# Reading an interface through its mutations: a minibinder for a STAS/SEC14 domain-containing protein

The target is a STAS/SEC14 domain-containing protein from Alphaproteobacteria.

Target sequence: MPLHWIIDSRTRLVAVTAEGDFTRTDLEAYLRAVDGGGAVAWRKLFDARHGRPAMGQDDMLAVSVLFRGYHQRGPVGALALVVTDAQAERVSRALGVLASADRSMRIFDDLDKARRWIESVPA

Starting binder: SPAERFSAYADLLILALLAAPEGDEDRVEREVQRLLEEMARHPLSDEEVERRVAEIVARGEERAAARRQ

Structure prediction before any mutation:
Amino acid sequence: MPLHWIIDSRTRLVAVTAEGDFTRTDLEAYLRAVDGGGAVAWRKLFDARHGRPAMGQDDMLAVSVLFRGYHQRGPVGALALVVTDAQAERVSRALGVLASADRSMRIFDDLDKARRWIESVPA
Amino acid sequence: SPAERFSAYADLLILALLAAPEGDEDRVEREVQRLLEEMARHPLSDEEVERRVAEIVARGEERAAARRQ
């Protein structure tokens, strides 16, 4: 399975690791597990350094509906996303115009720094 | 406001950036930037934003598939 997750009720943290290509179906299974575990509003640590989305147009449209549905049910938790150095630079350049956005998400290229940050965010 | 809606799309935009095929990363970055700049200037519907992001990804898949042929 390209996505592996632990829903830790003791810390109210969802830890996710991606390894290899993950599909729309893999992402759907993850989102369903978070919802079923009552963890939609929990803090999330997503390590994608070794993963890649394998998604085309129809997959992206389907995922967009799932994301919108999640946000409509209430606030989602803070997200620490860990990516490669090159990906972090690219995300930073692309999302720089979002600096005024009211979002609780941070991009890292270091798992330990990401974990320290997300654990400091109130659960 | 358009700024408040950016937060709702961050997951989707990052997914599109990470999905960029090898050799197509700069195009995807530029297209995401243009979409965000447009959203900051005037409202786009949820459907239009989602369609635009999916189209950015579709072009990448078409280019990657053509290179595999």

Structures and outcomes here are all computed: every verdict on binding is a prediction drawn from a modelled interface, not a measurement.

## Trial 1: D46G, E50Q, R51K

Q: Is binding better after D46G, E50Q and R51K, three mutations on the binder's helix 3, or not?

A: Not better; it is predicted to be unchanged, so the start remains the running best. D46 leans on the target's R68, and G46 has no side chain to do so. E50 sits against S64 and forms a salt bridge with R68; Q50 keeps S64 and swaps the salt bridge for a hydrogen bond. Residue 51 only grazes L61 either way. Perhaps the remaining polar contact with R68 is enough here.

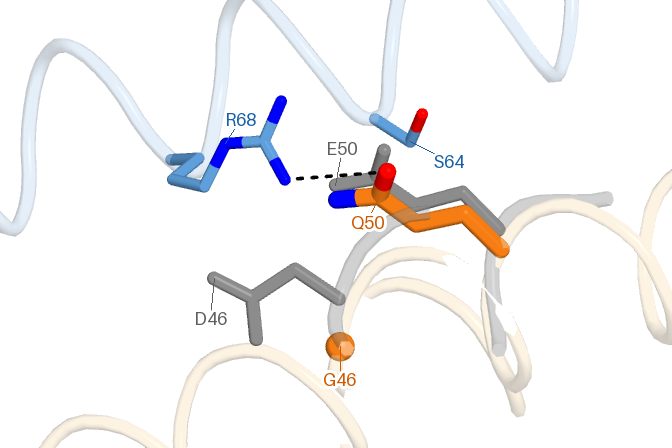
Close-up of D46G and E50Q, with the old side chains in gray, the new ones in orange and the target's S64 and R68 in blue. In every panel, a dashed line is a polar contact in that particular model; only those that persist from model to model count as bonds in the text.

## Trial 2: Q33A

Q: Explain what Q33A, on helix 2, does to the binding of the binder.

A: It leaves predicted binding unchanged, and the running best keeps Q33. The Q33 side chain hydrogen-bonds to the backbone of the target's R93 and rests on A94. A33 is too short for that bond and makes only slight contact with A94. The inference is that this hydrogen bond contributes little by itself.

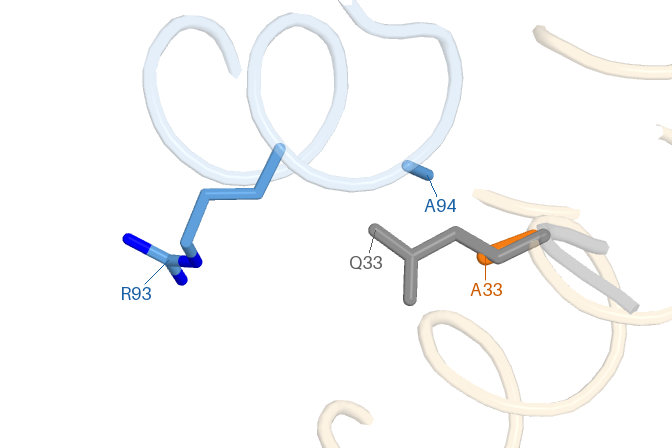
Close-up of Q33A beside the target's R93 and A94.

## Trial 3: S7A, L18I, E29Y

Q: Would you kindly tell me whether the variant with S7A and L18I on helix 1 and E29Y on helix 2 is a gain or a loss for binding, in your view?

A: Seemingly a loss, and a plain one by prediction; all three mutations are dropped. S7 trades contact with the target's R103 for a light touch on H71. L18 packs against P53, V83 and Q87, but I18 keeps only P53. E29 forms salt bridges with R90 and R93; Y29 still lies against both, and reaches A94, but has no negative charge to pair with them. That missing charge may matter, though the trial cannot say which mutation does the harm.

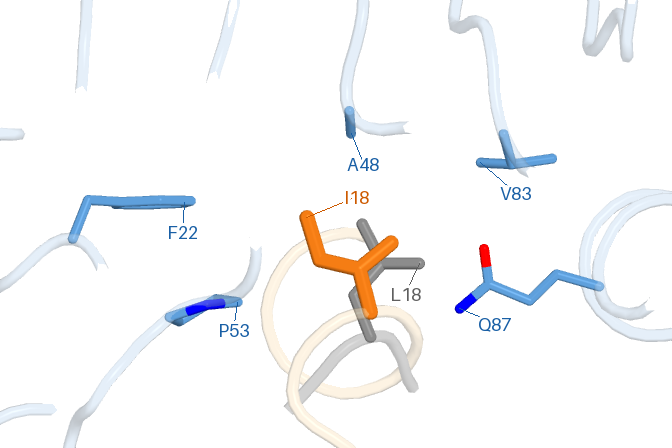
Close-up of L18I near the target's P53, V83 and Q87, with F22 and A48 also drawn.

## Trial 4: E50Q

Q: What is the expected affinity change for the E50Q variant, with that helix 3 mutation now on its own?

A: None to speak of, so the running best keeps E50. Q50 still packs against the target's S64, but the salt bridge with R68 is gone. Elsewhere, the binder's E61 side chain picks up a hydrogen bond to the backbone of Q57. Losing one charge pair seems tolerable at this spot, perhaps because the binder's D46 still rests on R68.

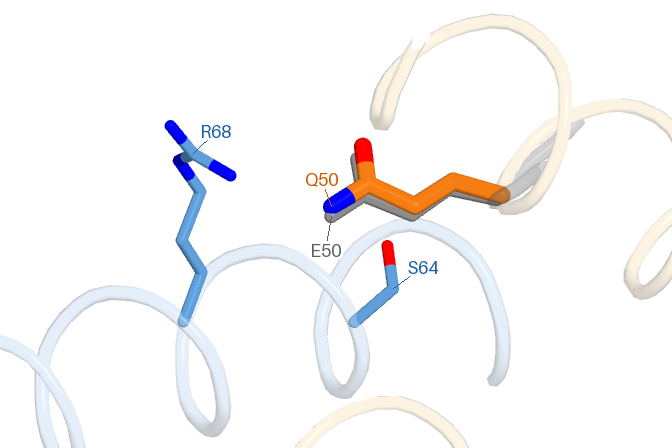
Close-up of E50Q beside the target's S64 and R68.

## Trial 5: A16K

Q: Does A16K, in the middle of helix 1, weaken binding?

A: Yes, it does, and by a large margin in the prediction; A16 stays. In the running best, A16 just touches the target's M60. With K16 the model no longer settles on a dependable placement for the binder, so there are no new contacts worth reading. A likely reason is that lysine is long and charged, a poor fit for a place where a tiny, nonpolar side chain lies close to the target.

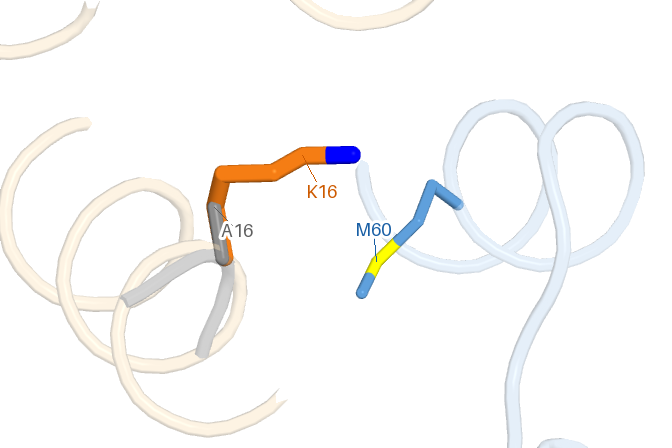
Close-up of A16K beside the target's M60.

## Trial 6: A16H, P21I, E61L

Q: Is binding better after A16H on helix 1, P21I in the following loop and E61L on helix 3, or not?

A: Not. It's much worse by prediction, and the running best is kept as it was. A16 grazes the target's M60, P21 has no lasting contact, and E61 brushes M55 and G56. The model again finds no trustworthy placement, so what the new side chains would touch is unknown. Histidine is far bulkier than alanine and may crowd position 16, but the three mutations are not separated.

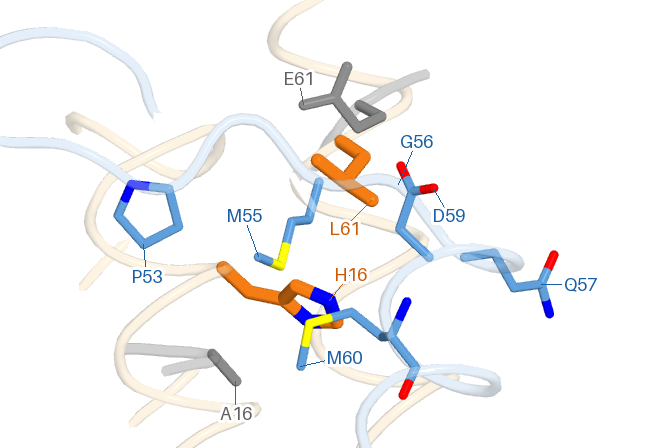
Close-up of A16H and E61L, with the variant laid onto the earlier design's pose, near the target's M55, G56, Q57 and M60, with P53 and D59 also drawn.

## Trial 7: A19Q

Q: Explain what A19Q, near the end of helix 1, does to the binding of the binder.

A: It enhances predicted binding, and A19Q is carried forward into a new running best. A19 only packs against the target's P53. Q19 keeps P53, adds packing on M55, and its side chain hydrogen-bonds to the backbone of M55. The binder's own backbone at this position also hydrogen-bonds to R52. The probable reason is that glutamine is long enough and polar enough to add a hydrogen bond without giving up the packing.

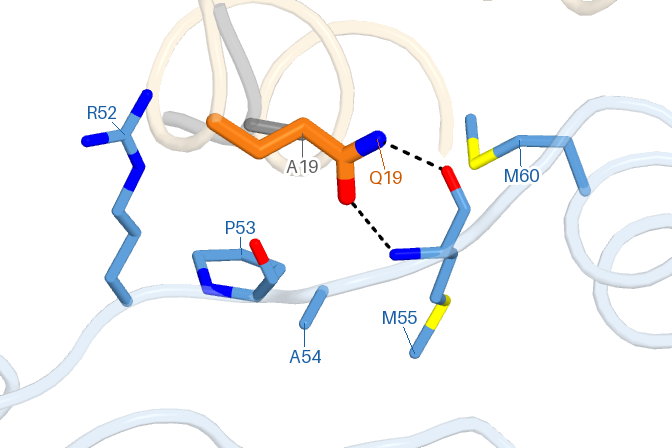
Close-up of A19Q near the target's R52, P53 and M55, with A54 and M60 also drawn.

## Trial 8: L15V, Q19V, E50Q

Q: Would you kindly tell me whether the variant with L15V and Q19V on helix 1 and E50Q on helix 3 is a gain or a loss for binding, in your view?

A: Seemingly a loss, and a large one by prediction; L15, Q19 and E50 all stay. L15 fills a greasy patch of F22, P53, M55, M60 and F67 on the target, while Q19 holds the backbone of M55. The model gives no reliable placement for the variant, so its contacts cannot be compared. E50Q alone made no difference on the starting design, so suspicion falls on the two valines: one is smaller than leucine, and the other cannot hydrogen-bond through its side chain.

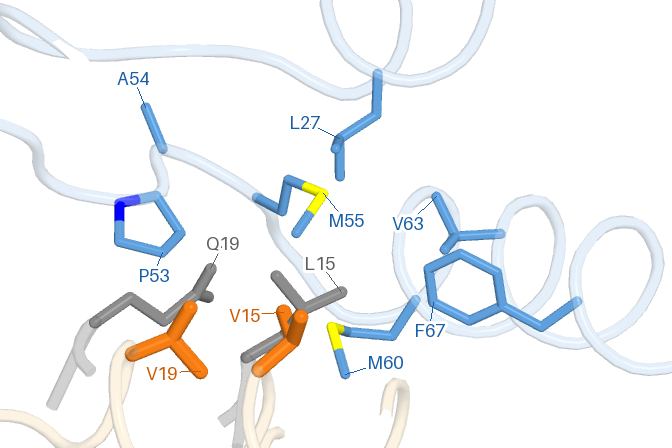
Close-up of L15V and Q19V near the target's P53, M55, M60 and F67, with L27, A54 and V63 also drawn.

## Trial 9: A58G

Q: What is the expected affinity change for the A58G variant, a mutation on helix 3?

A: None to speak of, and the running best keeps A58. The A58 side chain rests on the target's Q57, while G58 scarcely reaches it. The neighbouring E61 of the binder now packs on G56, and its side chain hydrogen-bonds to the backbone of Q57. These new contacts may make up for the methyl group that was lost.

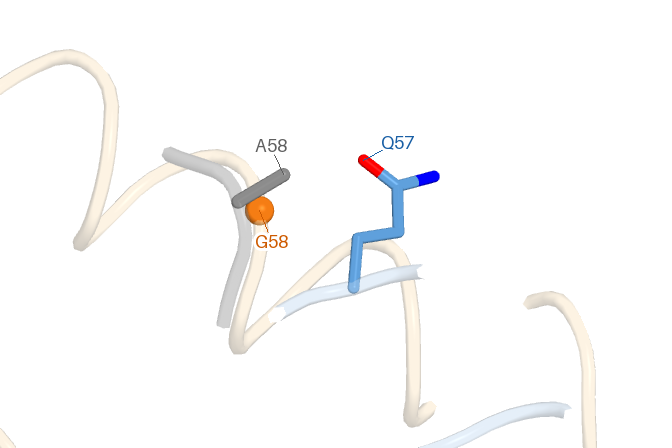
Close-up of A58G beside the target's Q57.

## Trial 10: S7D, A20L, E29D

Q: Does combining S7D on helix 1, A20L in the loop and E29D on helix 2 weaken binding?

A: Yes, it does, by a large margin in the prediction, and none of the three is kept. D7 settles on the target's R103, where S7 had only light contacts. At position 20 the binder's backbone loses its hydrogen bond to R52, and L20 merely touches R90. E29 has salt bridges with both R90 and R93, whereas D29 keeps only the one with R93. Aspartate has the same charge as glutamate but is shorter, which may explain the lost partner; the overall drop cannot be pinned on any one mutation.

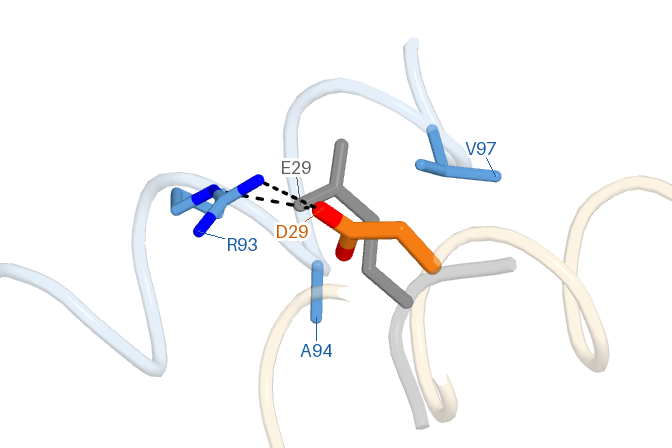
Close-up of E29D near the target's R93, A94 and V97, with the old binder laid onto the new pose.

## Trial 11: D11E, L12T, L17A

Q: Is binding better after D11E, L12T and L17A, all on helix 1, or not?

A: Not. It's plainly worse by prediction, and the running best is unchanged. D11 packs on the target's F67, hydrogen-bonds to H71 and forms a salt bridge with R103; E11 keeps the first two and loses the third. L12 lies against M60, S64 and F67, but T12 retains only S64. L17 covers V91 and A94, and A17 reaches only V91. Smaller side chains facing nonpolar residues probably cost contact, though each mutation's share is unknown.

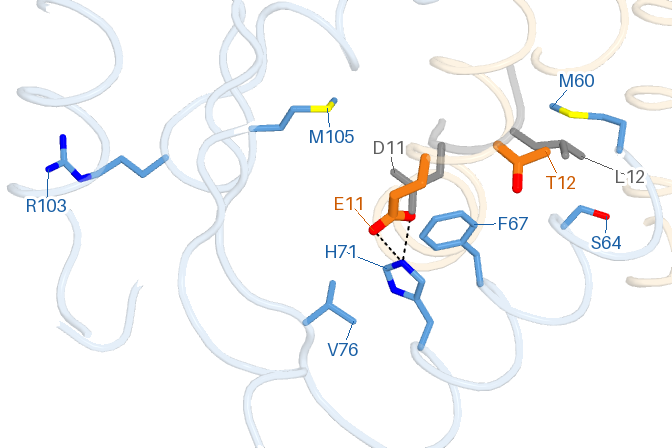
Close-up of D11E and L12T near the target's M60, S64, F67, H71 and R103, with V76 and M105 also drawn.

## Trial 12: D11M, I14Q, L15F

Q: Explain what D11M, I14Q and L15F, again all on helix 1, do to the binding of the binder.

A: They impair it, and the predicted loss is large, so the running best stands. The whole binder shifts on the target. D11's polar contacts with H71 and R103 vanish, and M11 only skims L81. I14 packs on L81, L95 and M105; Q14 turns up against F67 instead. L15 leaves its patch around F22, P53, M55, M60 and F67, and F15 lands on L95 and M105. Placing a polar glutamine among nonpolar residues may be part of the trouble, but the mutations are not tested apart.

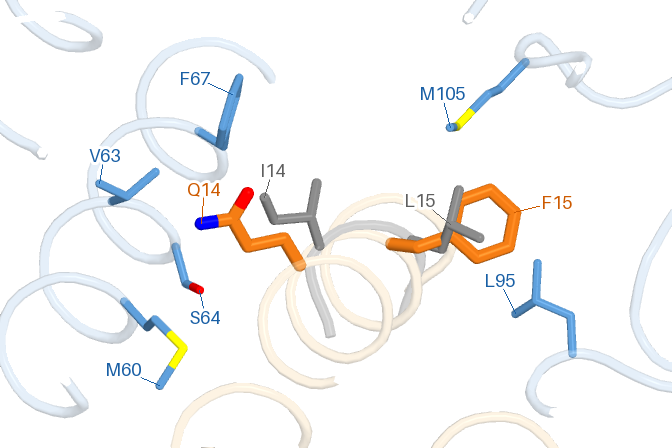
Close-up of I14Q and L15F near the target's M60, F67, L95 and M105, with V63 and S64 also drawn and the old binder laid onto the new pose.

## Trial 13: A8I, Q33I, A58G

Q: Would you kindly tell me whether the variant with A8I on helix 1, Q33I on helix 2 and A58G on helix 3 is a gain or a loss for binding, in your view?

A: Seemingly neither; a wash by prediction, and the running best keeps its own residues. I8 packs on the target's H71, just as A8 does. I33 gives up the side-chain hydrogen bond to R93's backbone but covers both A94 and V97. G58 again makes only faint contact with Q57. Added nonpolar contact at position 33 may offset the lost hydrogen bond.

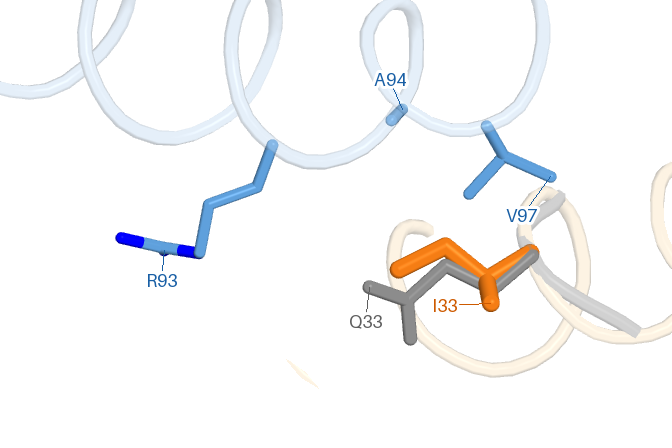
Close-up of Q33I near the target's R93, A94 and V97.

## Trial 14: Q33I

Q: What is the expected affinity change for the Q33I variant, with the helix 2 mutation now alone?

A: None to speak of, so Q33 remains in the running best. I33 still packs on the target's A94 but has no hydrogen bond to the backbone of R93. Isoleucine is nonpolar and suits A94, which may be why the exchange comes out even.

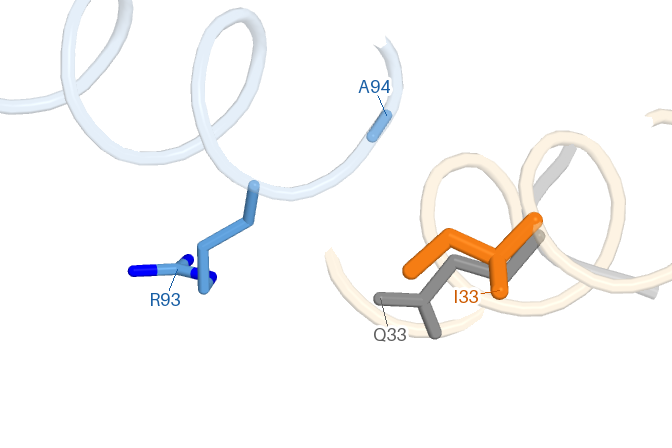
Close-up of Q33I beside the target's R93 and A94.

## Trial 15: F6Y

Q: Does F6Y, near the start of helix 1, weaken binding?

A: No, predicted binding looks unaffected, and the running best keeps F6. Both F6 and Y6 pack on the target's L98. The aromatic ring is common to both, and the added hydroxyl finds no new partner, which probably accounts for the tie.

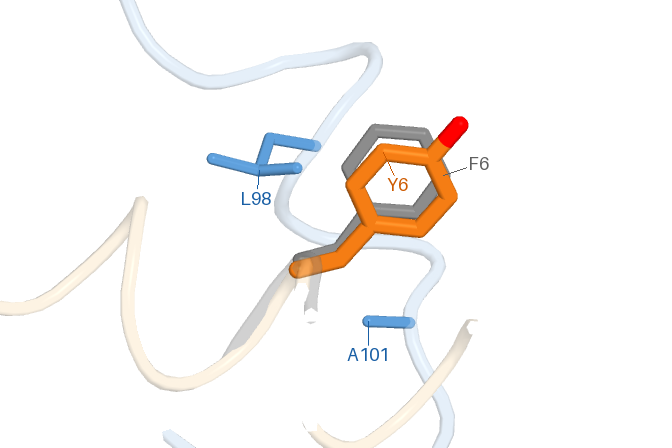
Close-up of F6Y near the target's L98, with A101 also drawn.

## Trial 16: D46Q

Q: Is binding better after D46Q, on helix 3, or not?

A: Not better; it is predicted to be unchanged, and D46 stays in the running best. D46 packs on the target's R68 and forms a salt bridge with it. Q46 keeps the packing but, being uncharged, not the salt bridge. That pair seems to carry little weight here, in line with the even result when D46G came with two other mutations.

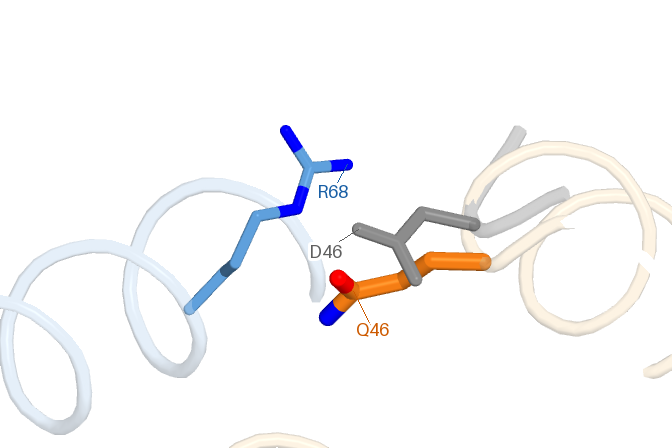
Close-up of D46Q beside the target's R68.

## Trial 17: E22W

Q: Explain what E22W, in the loop between helices 1 and 2, does to the binding of the binder.

A: It leaves predicted binding unchanged, and the running best keeps E22. Neither E22 nor W22 has a lasting contact with the target. Even a large aromatic side chain presumably adds little when it has nothing to rest on.

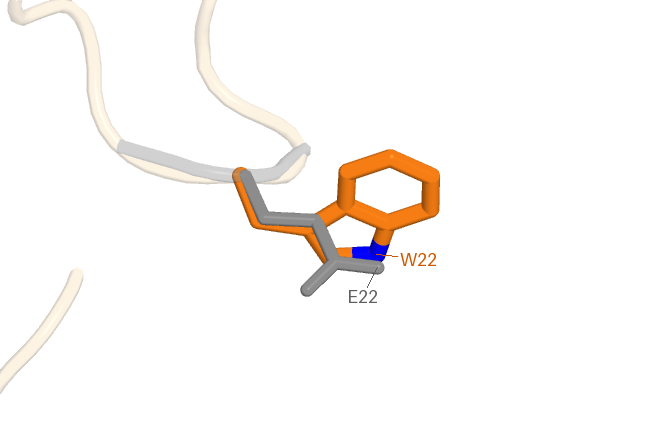
Close-up of E22W, with no target residue close enough to be drawn.

## Trial 18: E22S, R51I, E61Q

Q: Would you kindly tell me whether the variant with E22S in the loop and R51I and E61Q on helix 3 is a gain or a loss for binding, in your view?

A: Seemingly a gain, a plain one by prediction, and all three mutations join A19Q in a new running best. S22 touches nothing on the target, as E22 did, and residue 51 still only grazes L61. The Q61 side chain gains a hydrogen bond to the backbone of M55, and the binder's Q19 adds one to the backbone of A54. Q61's new bond is the likeliest contributor, but the three mutations were never separated.

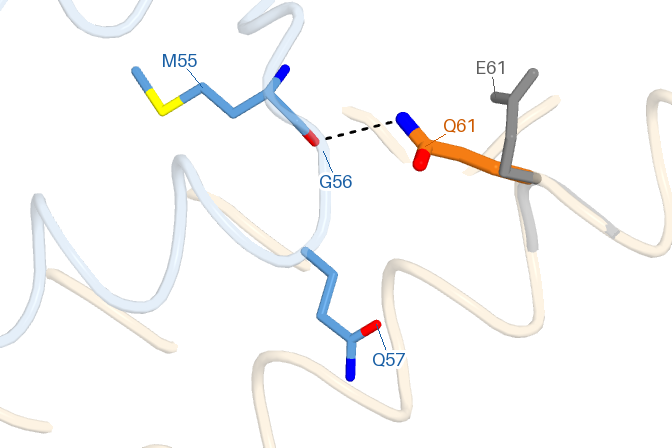
Close-up of E61Q near the target's M55, G56 and Q57.

## The final design

The last running best is the overall best. It differs from the start by A19Q, E22S, R51I and E61Q, and is predicted to bind better than the start.

Final binder: SPAERFSAYADLLILALLQAPSGDEDRVEREVQRLLEEMARHPLSDEEVEIRVAEIVARGQERAAARRQ

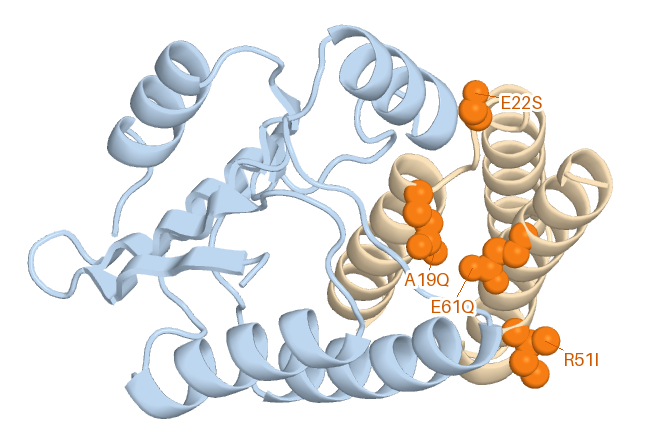
The whole final complex, with the target in pale blue, the binder in pale orange and the side chains that differ from the start as orange spheres.

## What this target wants from a binder

The predictions favor a first helix with a nonpolar face. L12 and L15 cover the target's M60 and F67, I14 lies on L81, L95 and M105, and L17 meets V91 and A94. Variants that shrink or replace these residues all fare worse, but always with several mutations at once, so keeping them is sensible rather than proven. Position 16 calls for a small side chain: lysine alone is predicted to be very harmful, and histidine appears in another heavy loss.

Around the target's R52 to M55 loop, the predictions favor side chains that can hydrogen-bond to exposed backbone. Q19 is the clearest case, since A19Q helps on its own. Q61 may play a similar part, with less certainty.

On helix 2, the target's R90 and R93 suit acidic partners. E29 pairs with both, and its replacement by tyrosine or aspartate appears only in losing combinations. Not every charge pair counts equally, though: the salt bridges from D46 and E50 to R68 can each be lost with no predicted penalty.

Some positions are forgiving. Q33 accepts alanine or isoleucine, F6 accepts tyrosine, and A58 accepts glycine. What to avoid is bulk or charge at position 16, polar residues in the nonpolar face of helix 1, and effort spent on loop position 22, where even tryptophan finds nothing to touch.